Fitting a nanobody to a charged and oily face of Immunity protein 50

An exposed phenylalanine, a valine and an isoleucine share one face of Immunity protein 50, from Bacillaceae, with acidic and basic side chains. A binder has to cover the oily groups while giving any charges it buries something in return for the water they lose. Here a nanobody is mutated against that site, and each candidate is compared with the template, the best design so far. All structures and changes in binding come from computation, not measurement.

The target sequence: MWNDYFSDDKFISMIYSNVPPLKNLRIEKIEISREGDRITIGFDLPMFPDKPPKKWLEKGYSTAFIEIDFFDIKEVNIQSNESSYRGDIEINKDNEADIFTVRIIGTVKTSIKAGVGIIQSVKGY

The starting nanobody: DVQLQASGGGSVQAGGSLRLSCVASQNILNFILKGWYRQVPGSQRERVALIVRGEPVYAGSVEGRFTISRDNAKNSIYLQMNNLKPEDSAVYYCRASHDGVYWGQGTQVTVSS

Co-folded model of the target and the binder:
């Protein structure tokens, strides 16, 4: 599953019995910052966790939101004709090349190649 | 503007050690990304070791042999390179980024068999 490529995926693995595939997602942002040094993708996970943190239940949250940062950018392409971003996200890592490859397919089309990928945050709302 | 000065390169036999230093012209404590790249002639610069939001991240080819560290009081980052191999020969560049991306001038590392 996509989360297995991240060394910091422990929290995701704890709140989901089965980590969901990244299909038909609301994508809140694709952000290029610091002269293209960092790419951030922020999106809703496709379903609320089956083992959510107790504080999420106490707050009445219904959605898990994740931000993933990519550094050591080798390539980025973003194309969109629409203002409402929705799509599938494919995340792979070529262990021999030590490269993350990210593709977004939907109302926004994106490809990213980066040497470093980090799960920045997982939040409820 | 931030200026970076890399040093500590040199020639060493395979199996040897070197320690690279990079001194910044100002405080880089809050810089999100800082660390080291290397370049062999005819190739693109490649990541060696970075500190990303305080966490070290290594290229697979150097993991277990190289250690990145920092001294915030001296505005410095370091790369301890142990068990050097001929394929580690390259120009090593330090990098820091915050509101922009800054590179050092590079320091040559040559490892002979």
């Amino acid at each position: 599953m996509w989360n297995d490529y991240f060394s910091d995926d422990k929290f995701i693995s704890m709140i989901y019995s089965n980590v969901p595939p990244l299909k038909n997602l609301r994508i809140e942002k694709i952000e290029i910052s610091r002269e293209g040094d960092r790419i951030t993708i922020g999106f809703d996970l496709p379903m609320f966790p089956d083992k959510p943190p107790k504080k999420w239940l106490e707050k009445g949250y219904s959605t898990a939101f994740i931000e993933i940062d990519f550094f050591d950018i080798k390539e980025v392409n973003i194309q969109s004709n629409e203002s409402s971003y929705r799509g599938d996200i494919e995340i792979n890592k070529d262990n021999e090349a030590d490269i993350f490859t990210v593709r977004i397919i939907g109302t926004v089309k994106t490809s990213i190649k980066a040497g470093v990928g980090i799960i920045q945050s997982v939040k409820g709302y | 503007d931030v200026q970076l000065q890399a040093s500590g390169g040199g020639s060493v036999q395979a199996g040897g050690s070197l320690r690279l230093s990079c001194v910044a012209s100002q405080n880089i404590l809050n810089f999100i990304l800082k660390g080291w790249y290397r370049q062999v002639p005819g190739s693109q610069r490649e990541r060696v070791a970075l500190i990303v939001r305080g966490e070290p991240v290594y290229a697979g080819s150097v993991e277990g042999r190289f250690t990145i560290s920092r001294d915030n009081a001296k505005n410095s980052i370091y790369l301890q390179m142990n068990n050097l191999k001929p394929e580690d020969s390259a120009v090593y560049y330090c990098r820091a980024s915050h509101d922009g991306v800054y590179w050092g001038q590079g320091t040559q590392v040559t490892v002979s068999s």

Residues are numbered sequentially along each chain, without an antibody numbering scheme. In the starting model, the binder's I32, L33 and V52 gather around the target's F71, which sits in a strand. Binder framework residues Y37 and R47 hold the target's loop residue D72. The binder's R53 pairs with the target's D69, and its R95 with the target's D37.

The first candidate, S97M in CDR3, ranks worse. The binder's serine hydrogen-bonds to the target's D37, which methionine cannot do in the same way. The mutant has no reliably modelled position on the target, so the lost bond is only a possible cause. The starting design remains the template.

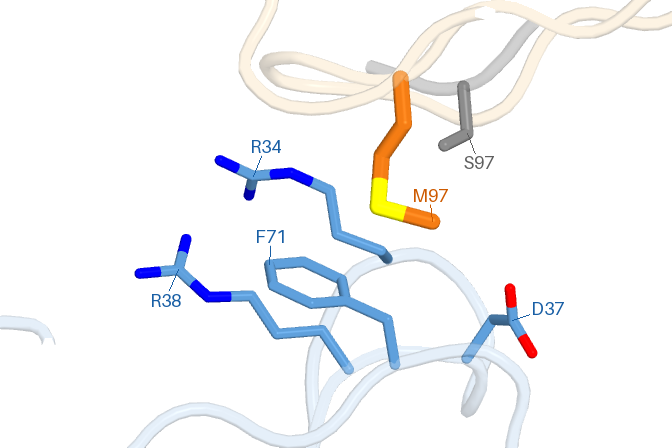
S97M near the target's R34, D37, R38 and F71, with the old side chain gray, the new one orange and target residues blue. Dashes in these pictures mark polar contacts in a single prediction; the discussion ignores those that don't recur across predictions.

Combining V52I and E55Q in CDR2 with S97M and G100R in CDR3 gives a candidate that comes out ahead in the prediction. The binder's I52 covers the target's F71 and I118, as valine does, with an extra carbon. M97 trades the serine's hydrogen bond for a place against the target's R34, D37 and F71, and the backbone of neighbouring H98 gains a hydrogen bond to R34. Position 55 has no lasting contact before or after, and the new R100 only grazes the target's E35. No single mutation can take the credit, but the effect of M97 evidently depends on its company. All four enter the template.

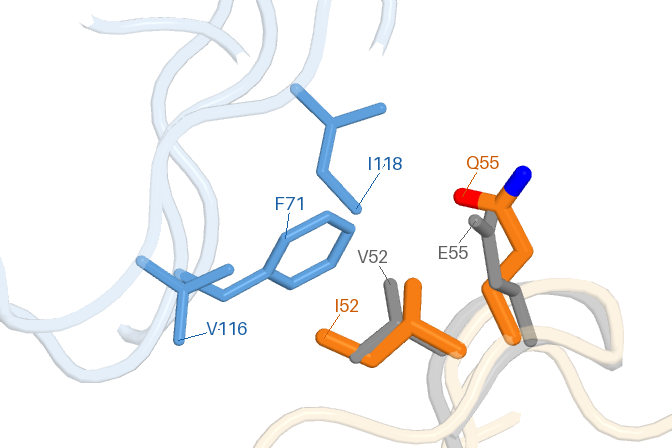
V52I and E55Q, shown with the target's F71, V116 and I118.

With I52M, the design falls far behind in the prediction. The template's isoleucine rests on the target's F71 and I118, whereas the methionine variant cannot be placed with confidence. Both side chains are hydrophobic, so the difference may lie in swapping a compact, branched shape for a long, flexible one. I52 stays.

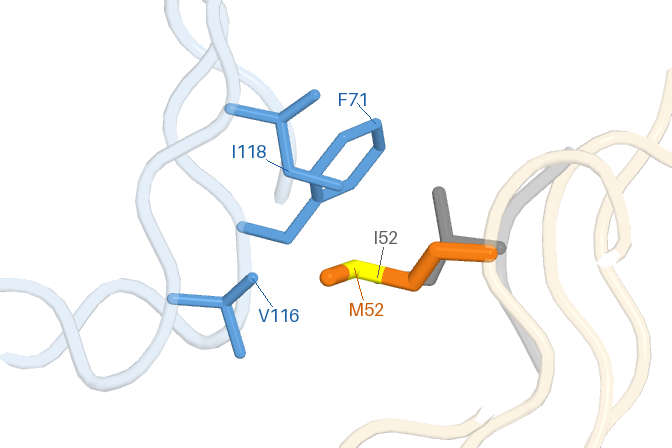
I52M laid onto the earlier design's pose, beside the target's F71, V116 and I118.

R53T, also in CDR2, ranks worse. The binder's arginine forms a salt bridge with the target's D69, though it also brings a positive charge close to the target's R38. Threonine removes that repulsion but makes no consistent contact of its own, probably because it is too short to reach. The template keeps arginine.

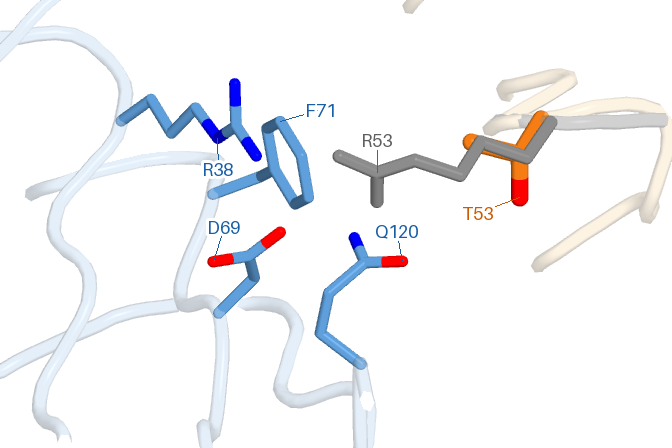
R53T with the target's R38, D69, F71 and Q120.

Further along CDR2, V57F ranks better. Valine touches the target's V116, while phenylalanine spans both V116 and I118. The binder's V101 also settles against the target's D37. A broad ring plausibly shields more of this oily strand from water than a small side chain can. F57 is carried forward.

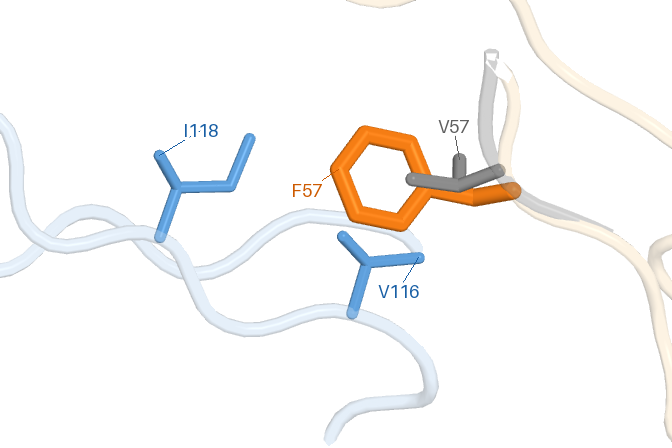
V57F beside the target's V116 and I118.

The next candidate, R53Y, comes out ahead in the prediction. Arginine offers its salt bridge to the target's D69 and a hydrogen bond to Q120, at the price of sitting near R38. Tyrosine hydrogen-bonds to both R38 and D69 and lays its ring against F71 and Q120. A neutral residue seems well suited to a spot between opposite charges, provided it is large enough to make contact, as threonine apparently is not. Y53 joins the template.

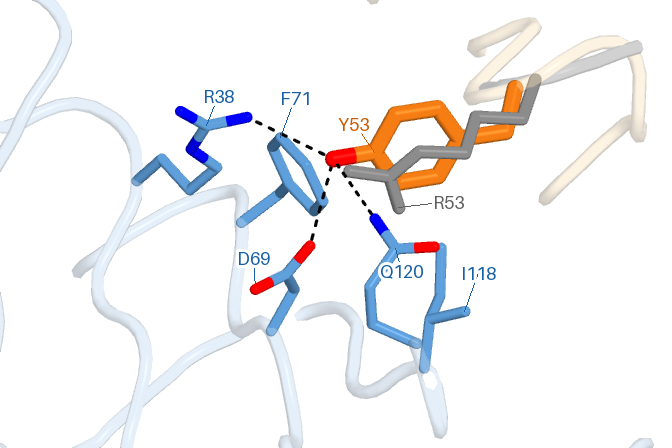
R53Y among the target's R38, D69, F71, I118 and Q120.

In CDR1, L33I ranks worse. Either side chain touches the target's F71, but with isoleucine the binder's M97 loses that ring and its V101 loses the target's E35 and D37. Moving the branch closer to the backbone may disturb how CDR3 sits alongside. Leucine is retained.

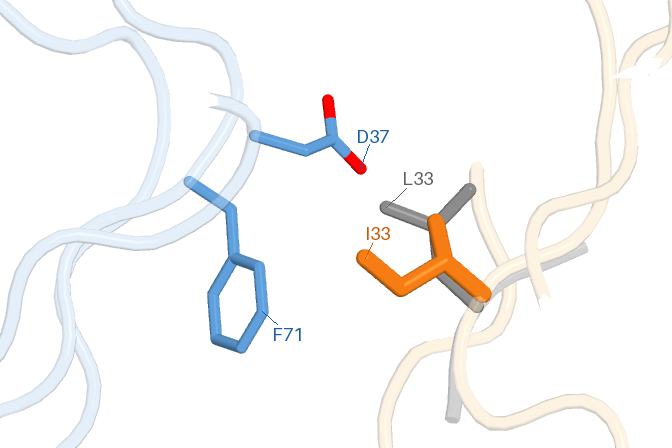
L33I with the target's D37 and F71.

Y53F leaves the ranking about where it is. Without the hydroxyl, the hydrogen bonds to the target's R38 and D69 disappear, but the ring still lies against F71 and Q120. Elsewhere the binder's M97 picks up contact with R38, and its V101 with the target's R34. This suggests that the ring supplies most of tyrosine's advantage, although the new contacts could be masking a loss. The template keeps Y53.

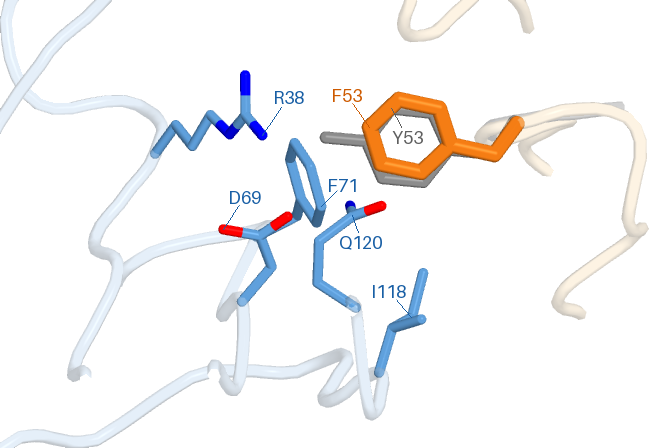
Y53F with the target's R38, D69, F71, I118 and Q120.

Together, Y53R and Y58H in CDR2 and R95K and D99T in CDR3 come out roughly level with the template. Arginine at 53 gives up the ring contacts and returns to the target's D69 and Q120, again close to R38. Lysine at 95 preserves the salt bridge to the target's D37. Binder positions 58 and 99 only brush the target's D98 and R34, respectively, before and after, and the binder's V101 gains contact with R34. Since tyrosine outranks arginine when compared directly, another mutation may be offsetting the reversal. None of the four is adopted.

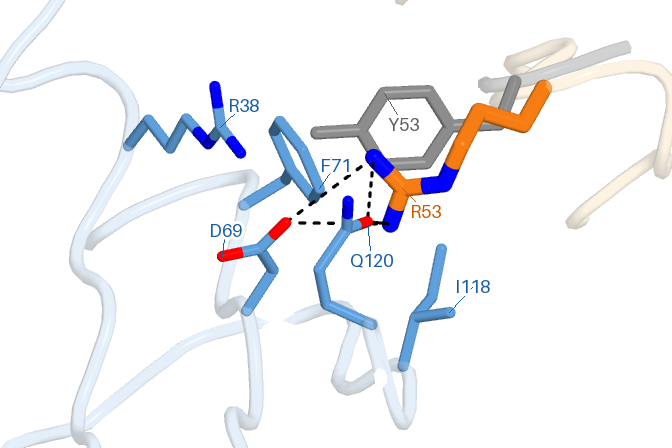
Y53R with the target's R38, D69, F71, I118 and Q120.

Reversing a charge with R95E makes little difference to the ranking. The binder's salt bridge to the target's D37 gives way to two negative charges near each other, while its V101 gains contact with the target's R34. The contacts do not explain this tolerance, which warns against assuming that every modelled salt bridge is essential. R95 remains for now.

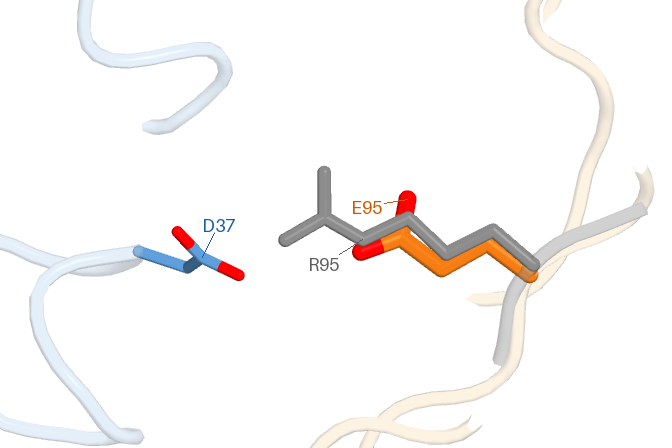
R95E beside the target's D37.

A candidate carrying I32V, I52P, F57W and D99E, spread over all three CDRs, ranks far worse. In the template, the binder's I32 touches the target's F71, I52 covers F71, V116 and I118, F57 lies over V116 and I118, and D99 skims R34. The variant yields no trustworthy arrangement to compare with this. Proline could distort CDR2 and tryptophan could crowd it, but the blame cannot be assigned. The whole set is dropped.

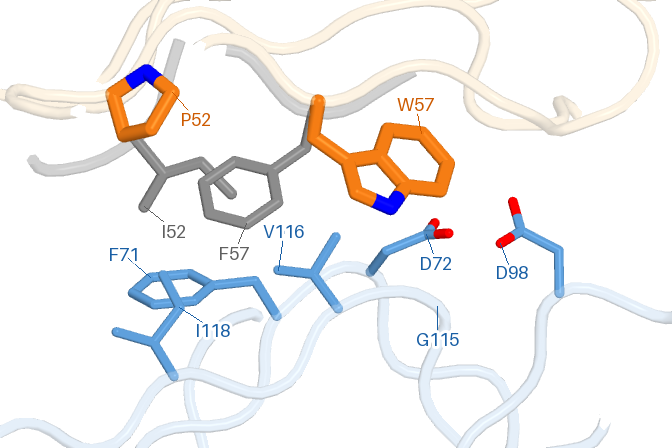
I52P and F57W laid onto the earlier design's pose, with the target's F71, D72, D98, G115, V116 and I118.

For A59V, at the end of CDR2, the prediction is essentially a tie. Alanine and valine both make only glancing contact with the target's D98. The binder's E46 gains a salt bridge to the target's K74, and its R47 a hydrogen bond to the backbone of D98, yet these bring no clear benefit. Alanine stays.

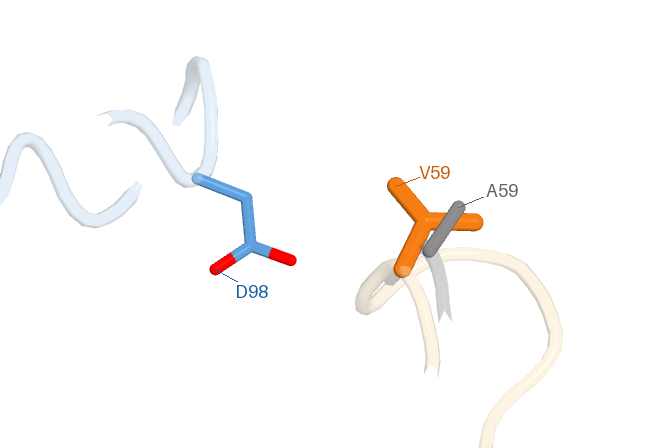
A59V near the target's D98.

I52L comes out far behind in the prediction. Leucine reaches the same target residues as isoleucine: F71, V116 and I118. However, the binder's L33 loses F71, and its Y37 loses both its hydrogen bond and its close fit to the target's D72. Valine and isoleucine branch at the first side-chain carbon, while leucine and methionine do not, so that shape may be what lets the surrounding interface seat properly. The template keeps I52.

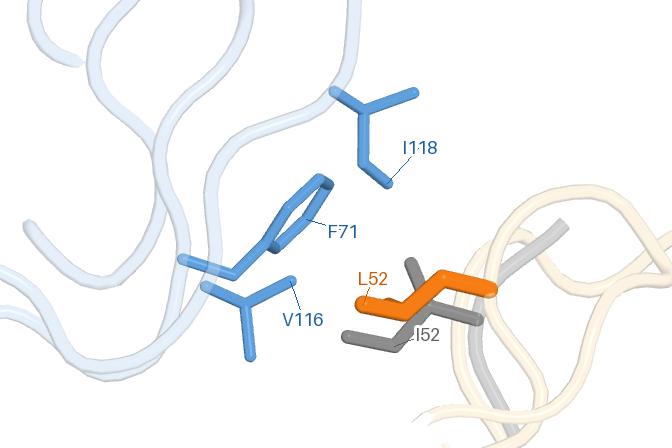
I52L against the target's F71, V116 and I118.

The ranking hardly moves with A59P. Like alanine, proline sits at the very edge of the target's D98, and the backbone of the binder's G60 loses a hydrogen bond to that residue. As with valine, contacts on this rim appear to come and go with little consequence. The mutation is not kept.

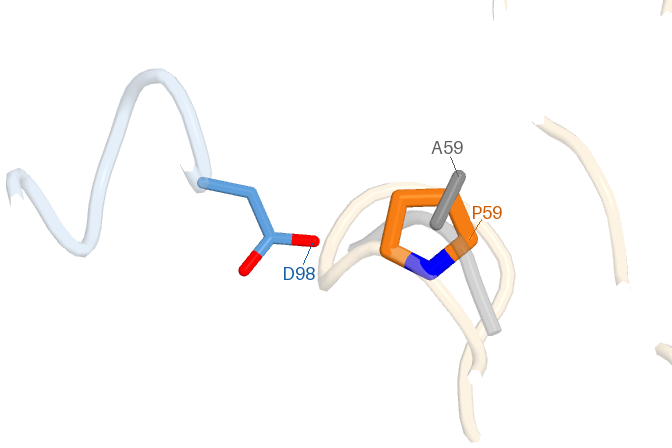
A59P near the target's D98.

On its own, R95K ranks better. Lysine and arginine each form a salt bridge with the target's D37, so the contacts offer no explanation. Because glutamate ties with arginine here, charge alone is an unlikely reason, and lysine's slimmer tip may simply fit more easily. The result is consistent with K95 offsetting Y53R in the earlier combination. K95 enters the template.

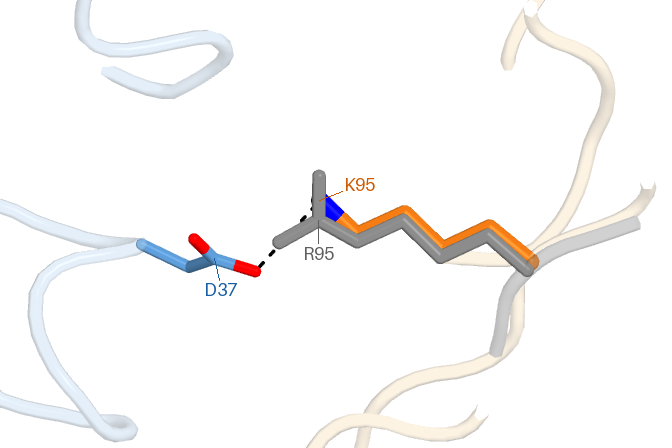
R95K beside the target's D37.

With L33P, the candidate comes out behind in the prediction. Proline keeps leucine's contact with the target's F71 and adds D37, and the backbone of the binder's I32 gains a hydrogen bond to the target's R34. Meanwhile, in the binder's CDR3, M97 loses F71, H98 loses its backbone bond to R34, and V101 loses the target's E35. Isoleucine at 33 also costs CDR3 contacts, which suggests that leucine helps hold that loop in place. L33 stays.

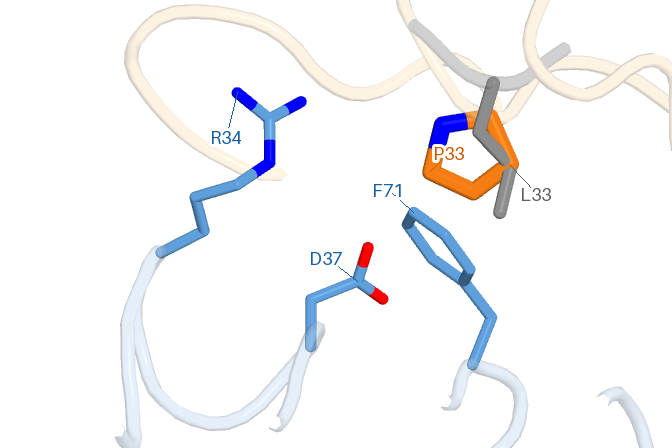
L33P with the target's R34, D37 and F71.

The best design carries V52I, R53Y, E55Q, V57F, R95K, S97M and G100R. It ranks far better than the start, and its interface is predicted with confidence.

The final sequence: DVQLQASGGGSVQAGGSLRLSCVASQNILNFILKGWYRQVPGSQRERVALIIYGQPFYAGSVEGRFTISRDNAKNSIYLQMNNLKPEDSAVYYCKAMHDRVYWGQGTQVTVSS

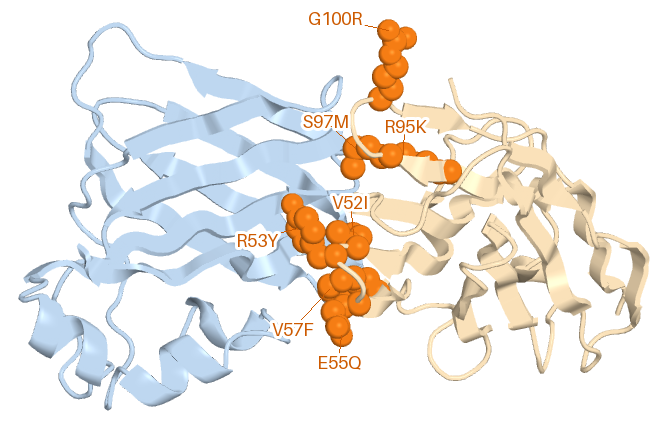
The whole final complex, with the target pale blue, the binder pale orange and side chains that differ from the start as orange spheres.

The predictions favor a closely fitted hydrophobic cover over the target's F71, V116 and I118. On the binder, that means isoleucine at 52, phenylalanine at 57, leucine at 33 and an aromatic ring at 53, with or without a hydroxyl. I32 and M97 complete the cover on F71, although I32 is never varied alone and M97 is favored only as part of a combination.

Around that core, the binder's Y37 and R47 hold the target's D72 in the final model, though neither is tested by mutation. Lysine is the preferred residue at binder position 95, opposite the target's D37, while position 59 accepts valine or proline without clear gain. The predictions argue against leucine or methionine at 52, threonine at 53, and isoleucine or proline at 33. Near F71, even a swap between isomers can cost contacts elsewhere, so side-chain shape deserves as much attention as hydrophobicity.